# Designing a minibinder for a Hyphomicrobium GIY-YIG domain-containing protein

The target is a GIY-YIG domain-containing protein from Hyphomicrobium.

Target sequence: MLSVPELFRRASIEMRGPVPWGSPVNDTSSGVYVIALAETAANFTQNLSEDQLKRWNADQEIIYIGRATRLRKRIAQFYRHEYGRSSPHRGGQDIKLLTGLTQLYWGDATDFANAEKTMIDAFRNEVGALPFGNRMRSAQKRALSN

Starting binder sequence: MSEDERLLIFQKEFVAYLKKKGIYSFEDVSEMRAYAKKNGFLLSDYGLEDDEDNWTNVYDYFLDEINR

Here is the predicted structure of the unmutated complex.
């Protein structure tokens, strides 16, 4: 299991949080945020389809890694996003299907896109898959699917 | 009309345009953003900030749509 503190350490970013899902984040800086399971409940995935279950990582607490130009605004968008909608926070919306407590961590980063990439790469290298809420970004792989 | 609703409309219209043009991939958010600007798809026309957060959402929506 890759822990959230270890993820932030690998990115050289000072970790803030956790706060419970839904807690306001009073940080208007650029940076990254990480969503993780806040408990060991066995039924997190009970609402997932067969295809969604294929992306579930057993024994991993980290379920989403994101970046923001304004952490407070972006995290608030995620909190209010309704599953199935095109906005305001389409990326990672599948975590809304999970049944159980989740929590949020964040950290400041001027080069937030590189910080996010570093974190996602670290997770992928350790686990062999993306976090549950993250999608494949490889245009090459998608082009071959057509 | 809320900011969230305006972003939803922009995303649907822009992705419909991309599908009509036969465009199903971009290297990254920056490439999509540059393409959109060059072809007259401006977030500001919808009263939206032209920032990385909004473009990340447009990009994520696009990826979801082409993977269906």
């Amino acid at each position: 299991m890759l822990s959230v503190p270890e993820l932030f350490r690998r990115a050289s970013i000072e970790m803030r949080g956790p706060v419970p899902w839904g807690s306001p984040v009073n940080d208007t800086s650029s940076g990254v945020y990480v969503i993780a399971l806040a408990e060991t409940a066995a039924n997190f995935t009970q609402n997932l389809s067969e295809d969604q279950l294929k992306r579930w990582n057993a024994d991993q607490e980290i379920i989403y890694i994101g970046r923001a130009t304004r952490l407070r605004k972006r995290i608030a968008q995620f909190y209010r996003h309704e599953y199935g909608r095109s906005s305001p926070h389409r990326g990672g919306q599948d975590i809304k299907l999970l049944t159980g407590l989740t929590q949020l961590y964040w950290g400041d980063a001027t080069d937030f896109a590189n910080a996010e990439k570093t974190m996602i790469d670290a997770f992928r290298n350790e686990v062999g898959a993306l976090p549950f809420g993250n999608r494949m970004r490889s245009a090459q792989k998608r082009a071959l699917s057509n | 009309m809320s900011e969230d609703e305006r972003l939803l409309i922009f995303q649907k219209e822009f992705v419909a345009y991309l599908k009509k043009k036969g465009i199903y991939s971009f290297e990254d958010v920056s490439e999509m953003r540059a393409y959109a600007k060059k072809n007259g798809f401006l977030l500001s026309d919808y009263g939206l900030e032209d920032d990385e957060d909004n473009w990340t959402n447009v990009y994520d929506y696009f990826l979801d749509e082409i993977n269906r």

All structures and effects on binding described here are computed predictions, and none comes from a laboratory measurement.

Step 1. Each step alters the best design so far, called the parent. What does L8I, in helix 1 of the starting binder, do?

Result: The ranking stays about the same, and the starting design remains the parent. Isoleucine is as large and as hydrophobic as leucine but branches closer to the backbone. The model cannot place either version reliably on the target, so there are no contacts to compare.

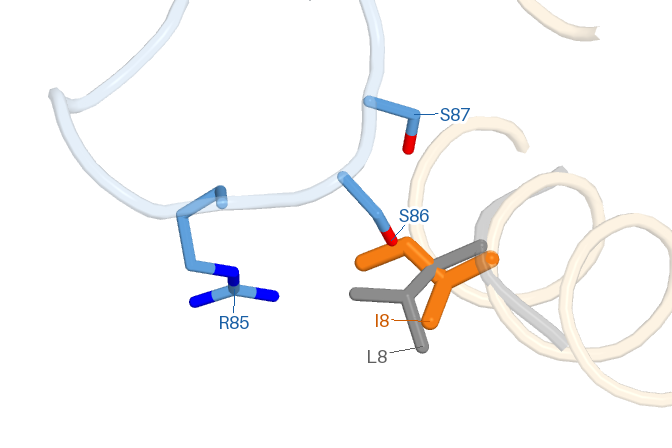
The binder's L8I change is shown near target R85, S86 and S87, with the old side chain gray, the new one orange and target residues blue. The close-ups each come from a single predicted structure, whose polar contacts are dashed; some don't hold up in repeat predictions, and the text doesn't count them.

Step 2. How does the binder fare with D53K, a charge reversal in helix 3?

Result: This is a predicted loss, and D53 stays. Neither design has a dependable bound structure, so contacts cannot explain the drop. One possibility is that an arginine-rich target is less receptive to a binder that trades an acid for a base.

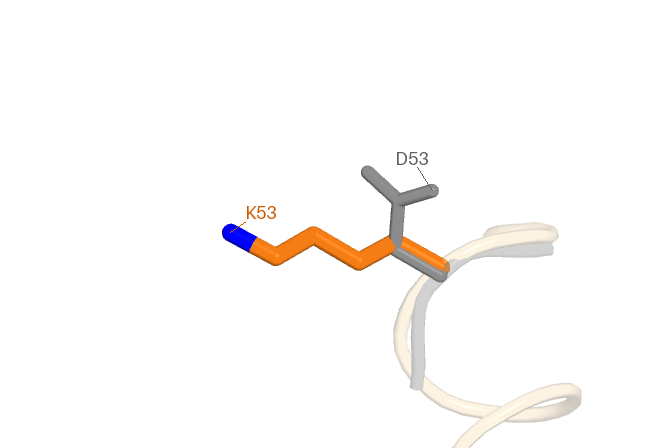
The D53K change is shown with the old binder laid onto the new pose and no target residue near enough to draw.

Step 3. What follows from combining D4E in the binder's helix 1, D51W in a loop and D64Y in helix 3?

Result: The variant ranks lower and is set aside. One acid grows longer and two give way to bulky aromatic rings, while the binder's placement remains uncertain. The reduced negative charge may matter, but no single change can be blamed.

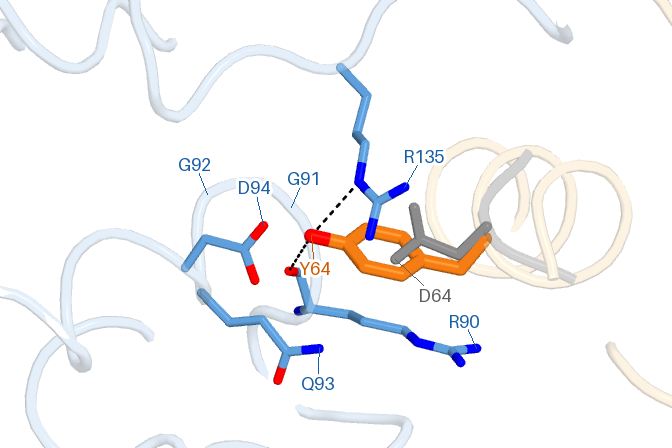
The D64Y change is shown with target R90, G91, Q93 and R135.

Step 4. Suppose the binder takes Q11E in helix 1, E27D in a loop and E52D in helix 3. Is it more or less likely to bind?

Result: By the model it is more likely to bind, and this variant becomes the parent. The binder now has a credible position on the target. Its D52 forms a salt bridge with target R67 and rests against F112. Binder E11 only grazes target S86 and S87, and binder D27 is similarly peripheral to target S138, A139 and K141.

D52 has the most substantial contacts, and its shorter side chain may hold the carboxylate at a good distance from R67. Because the changes arrive together, this step cannot assign the credit.

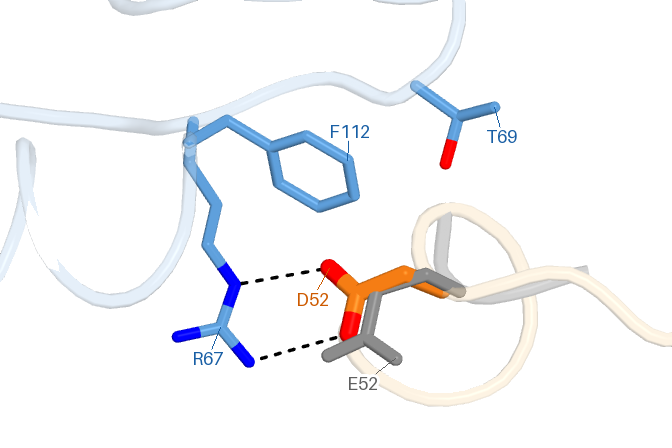
The E52D change is shown beside target R67, T69 and F112.

Step 5. What happens when three binder acids become hydrophobic, through E11L in helix 1 and D53W and D64W in helix 3?

Result: The predicted loss is large, and the parent is kept. In the parent, D53 lies against target A68, T69 and R74 and hydrogen-bonds to the backbone of T69 and R70. Binder D64 leans on target R90 and forms salt bridges with R90 and R135, while binder E11 makes only glancing contact.

After the changes, the model no longer finds a convincing placement. Tryptophan is much larger than aspartate and lacks its charge, so disruption at 53 or 64 is a plausible cause, though the effects are not separated.

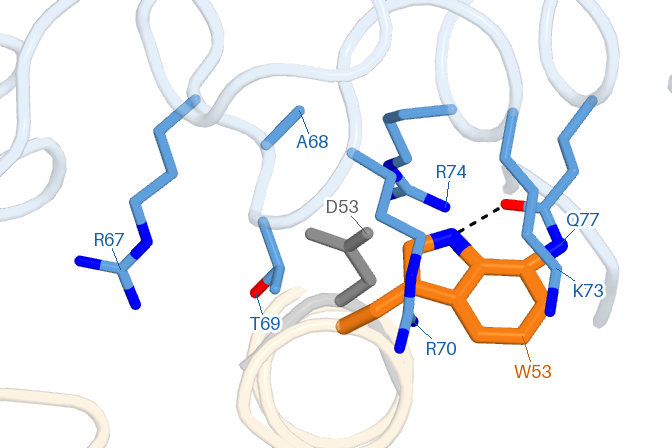
The D53W change is shown among target A68, T69, R70, K73 and R74.

Step 6. Does removing a hydroxyl from the binder's helix 3 with Y61F make a difference?

Result: The change is predicted to be harmless, but brings no gain and is not kept. Tyrosine and phenylalanine both sit against target S86, which suggests that the ring provides the contact and the hydroxyl adds little.

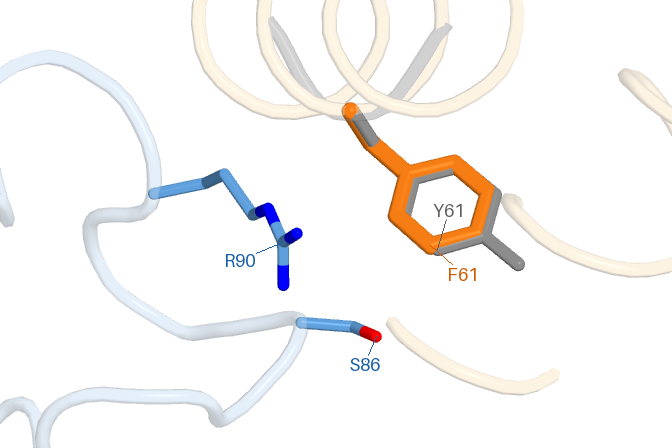
The Y61F change is shown with target S86 and R90.

Step 7. What if Y61F is joined by E31D in the binder's helix 2 and Y59M in helix 3?

Result: The design ranks about level with the parent, which stays. Binder position 31 has no lasting contact with either acid, and F61 still meets target S86. M59 brushes target R137, whereas Y59 has no consistent partner.

Elsewhere, binder L63 gains packing against target R137, and binder D53 loses its hydrogen bond to the backbone of target R70. Binder N57 shifts a hydrogen bond from the backbone of target H89 to that of P88, while losing its packing there. These rearrangements appear to be minor or to cancel out.

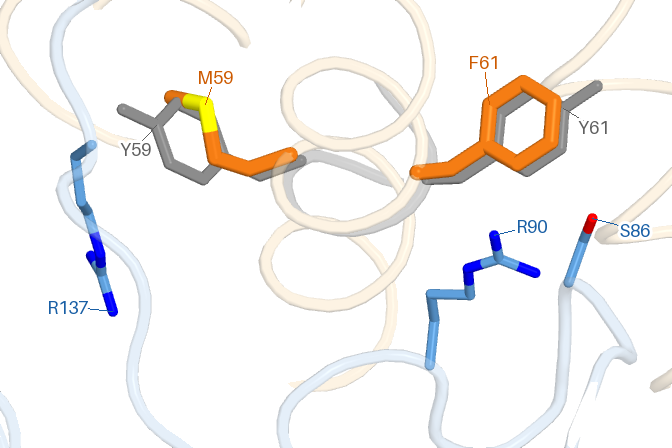
The Y61F and Y59M changes are shown with target S86, R90 and R137.

Step 8. How does Y59M, in the binder's helix 3, behave alone?

Result: Predicted binding is essentially unchanged, so Y59 remains. Neither the aromatic ring nor the flexible methionine holds a persistent target contact in this comparison, which probably explains the indifference.

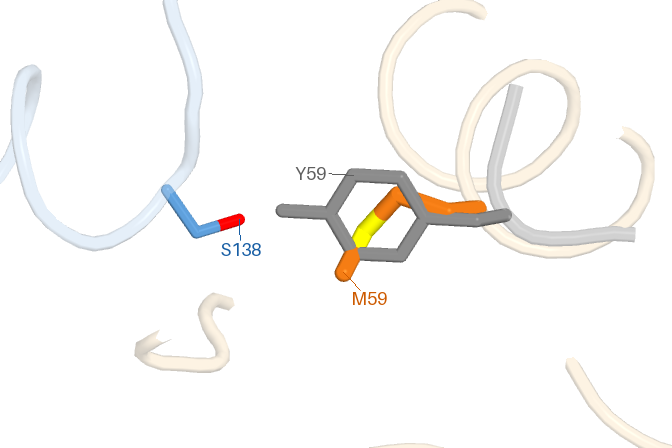
The Y59M change is shown near target S138.

Step 9. What is the effect of E11Q, which restores the original amide in the binder's helix 1?

Result: There is no clear predicted gain or loss, and E11 stays. Where E11 skims target S86 and S87, Q11 hydrogen-bonds to the backbone of S86. A salt bridge also appears between binder E49 and target K73. Added contacts therefore need not raise the ranking, and the charge at position 11 seems dispensable.

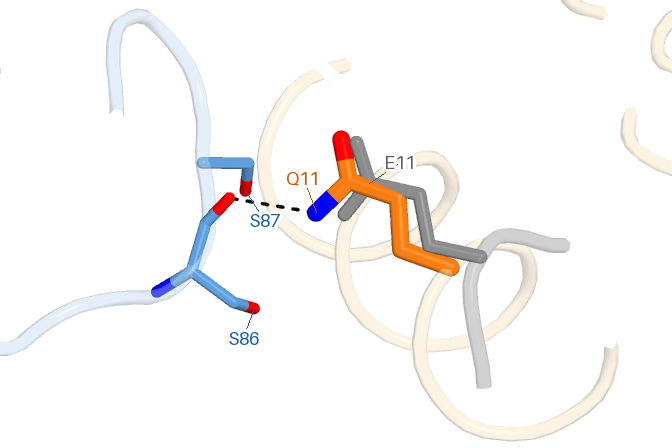
The E11Q change is shown next to target S86 and S87.

Step 10. How does the binder respond to a proline in helix 1, introduced by L8P?

Result: It shows a large predicted gain, and the P8 design becomes the parent. L8 hardly reaches target S86 and S87, whereas P8 settles against S87. Binder E11 gains a hydrogen bond to target S86, and binder E49 gains a salt bridge with target K73. The backbone of binder D4 gives up its hydrogen bond to S87.

Proline usually strains a helix, though it is better tolerated near the start of one. Here its compact ring may let helix 1 fit the target loop more closely than leucine allows.

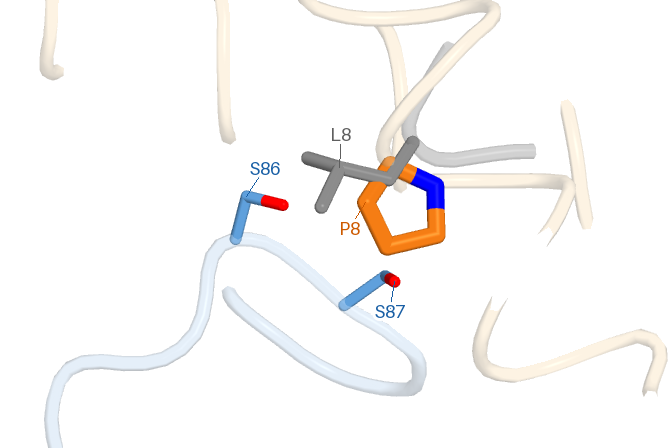
The L8P change is shown with target S86 and S87.

Step 11. With P8 in place, what does Y61F in the binder's helix 3 do?

Result: It is again neutral in the prediction, and Y61 is retained. Either ring lies against target S86, as in step 6, so the hydroxyl appears unimportant in both parents.

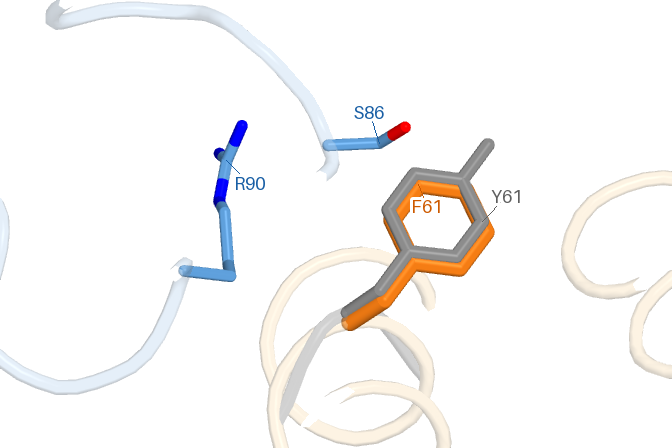
The Y61F change is shown beside target S86 and R90.

Step 12. Does it matter if D27E returns this binder loop residue to its original length?

Result: The ranking hardly moves, and D27 stays. D27 has no stable partner in this parent, and E27 only just reaches target R137.

Two of the changes from step 4 have now been reversed separately with no clear cost. That points toward E52D as the source of that predicted gain, although E52D is not tested alone and the reversals use different parents.

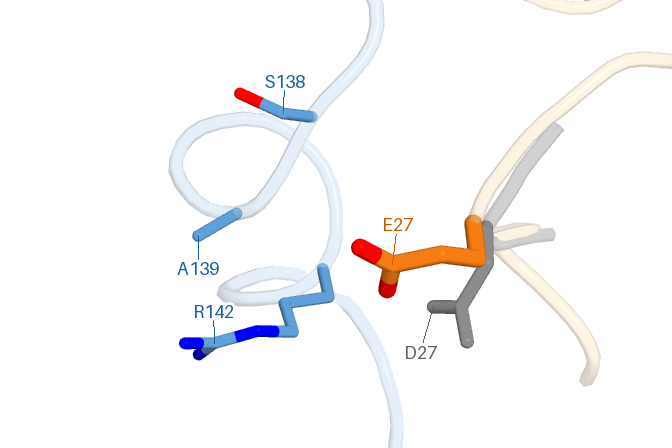
The D27E change is shown near target S138, A139 and R142.

Step 13. What comes of D52F, which puts an aromatic ring in place of an acid in the binder's helix 3?

Result: The change is expected to reduce affinity sharply, so D52 is kept. F52 still touches target F112 and also lies against R67, but the salt bridge with R67 is gone. Packing apparently cannot replace the charge pair, even with an aromatic neighbor available. Since the starting design has glutamate here, the reach of the acid may matter as well as its charge.

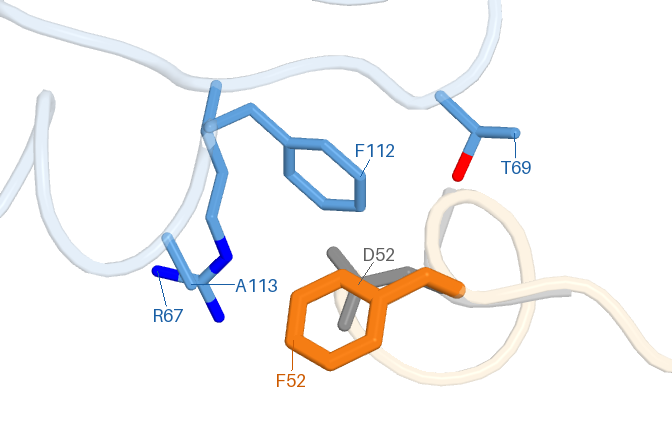
The D52F change is shown with target R67, T69, F112 and A113.

Step 14. How does E11Q fare now that the binder's helix 1 carries P8?

Result: It ranks about the same as the parent and is not adopted. E11 hydrogen-bonds to target S86. Q11 does too, while also packing against that serine and bonding to its backbone. Meanwhile, binder N57 trades a hydrogen bond to the backbone of target S86 for one to that of P88, and loses its packing against S87. Either polar side chain seems adequate at position 11.

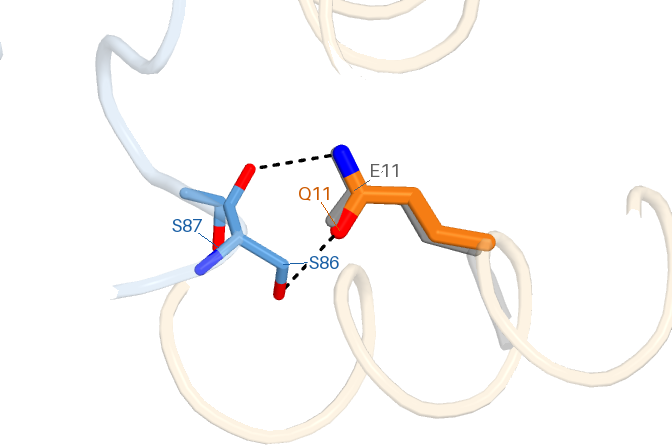
The E11Q change is shown alongside target S86 and S87.

Step 15. What about exchanging an acid for an amide near the start of the binder's helix 1, with D4Q?

Result: This is predicted to be very harmful, and D4 stays. D4 nestles against target R80 and P88 and forms a salt bridge with R80. Q4 has none of these contacts, making only a hydrogen bond from its backbone to target S87. Binder N57 also loses its packing against P88.

The contrast with position 11 suggests that an acid matters most when it has a charged partner. Glutamine is also longer than aspartate, so shape may contribute to the loss.

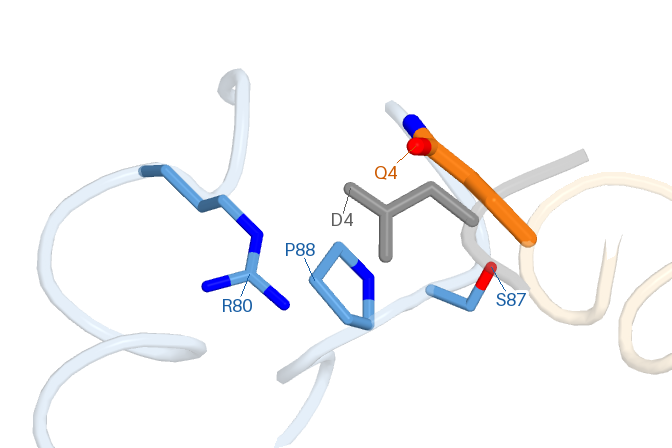
The D4Q change is shown with target R80, S87 and P88.

Step 16. Where does the binder rank when P8S replaces the proline in helix 1 with serine?

Result: It ranks higher, and S8 passes into the new parent. Proline's packing against target S87 gives way to a hydrogen bond from serine to target S86. The backbone of binder D4 regains its bond to S87, and binder N54 gains a hydrogen bond to target Q77, while binder E11 loses its bond to S86.

Proline's rigidity is apparently unnecessary. Leucine and isoleucine rank alike, proline ranks well above leucine, and serine ranks above proline. A reasonable inference is that this spot prefers a small side chain, with a further benefit from a hydroxyl that suits the polar loop.

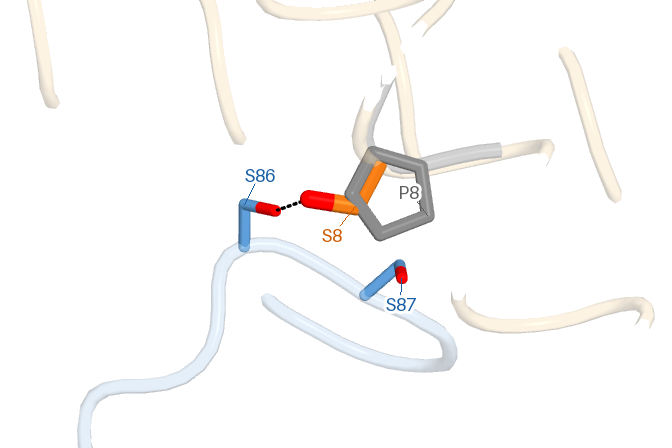
The P8S change is shown beside target S86 and S87.

Step 17. What does L7H, at the neighboring position in the binder's helix 1, do?

Result: It is expected to enhance affinity and is carried forward. Both leucine and histidine rest against target S87, so the direct contact does not explain the gain. The new hydrogen bonds lie elsewhere, joining the backbone of binder S8 to target S87, binder E11 to target S86, and binder N54 to target K73. The flat, polar ring may seat helix 1 more comfortably against the serines, but that is an inference.

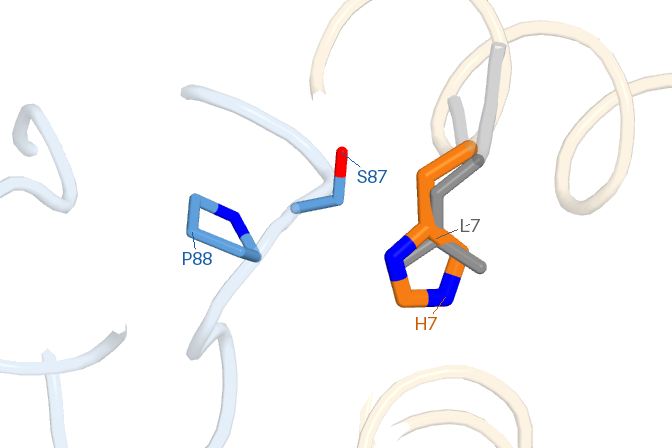
The L7H change is shown with target S87 and P88.

The best design overall comes from step 17 and differs from the start by L7H, L8S, Q11E, E27D and E52D. It ranks far above the starting binder, and its interface is predicted with confidence.

Final binder sequence: MSEDERHSIFEKEFVAYLKKKGIYSFDDVSEMRAYAKKNGFLLSDYGLEDDDDNWTNVYDYFLDEINR

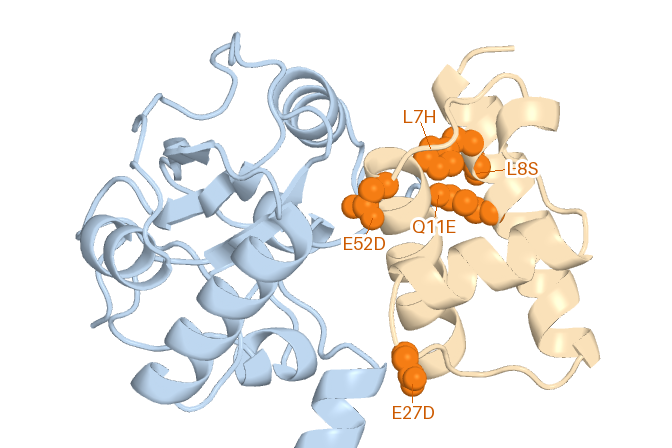
The whole final complex is shown with the target pale blue, the binder pale orange and the side chains that differ from the start as orange spheres.

The predictions favor a binder that meets this target's arginines with short acidic side chains. The clearest cases are binder D4, paired with target R80, and binder D52, paired with target R67 beside F112, since replacing either alone gives a large predicted loss. Binder D53, at the backbone of target T69 and R70, and binder D64, at target R90 and R135, also look important, though the evidence is less direct. In the final model, binder E49 and D51 extend the charge pairing to target R70 and K73, and binder D60 to target R137.

Along the target loop from S86 to R90, the predictions favor polar partners: a small serine at binder position 8 and histidine at 7. Binder N57 hydrogen-bonds to this loop's backbone, and binder N54 to nearby target K73 and Q77, although neither asparagine is varied. The binder tolerates glutamate or glutamine at 11, either acid at 27 and 31, tyrosine or methionine at 59, and tyrosine or phenylalanine at 61. What the predictions disfavor is a bulky hydrophobic residue at 8, and replacing the interface aspartates with neutral, basic or large aromatic side chains.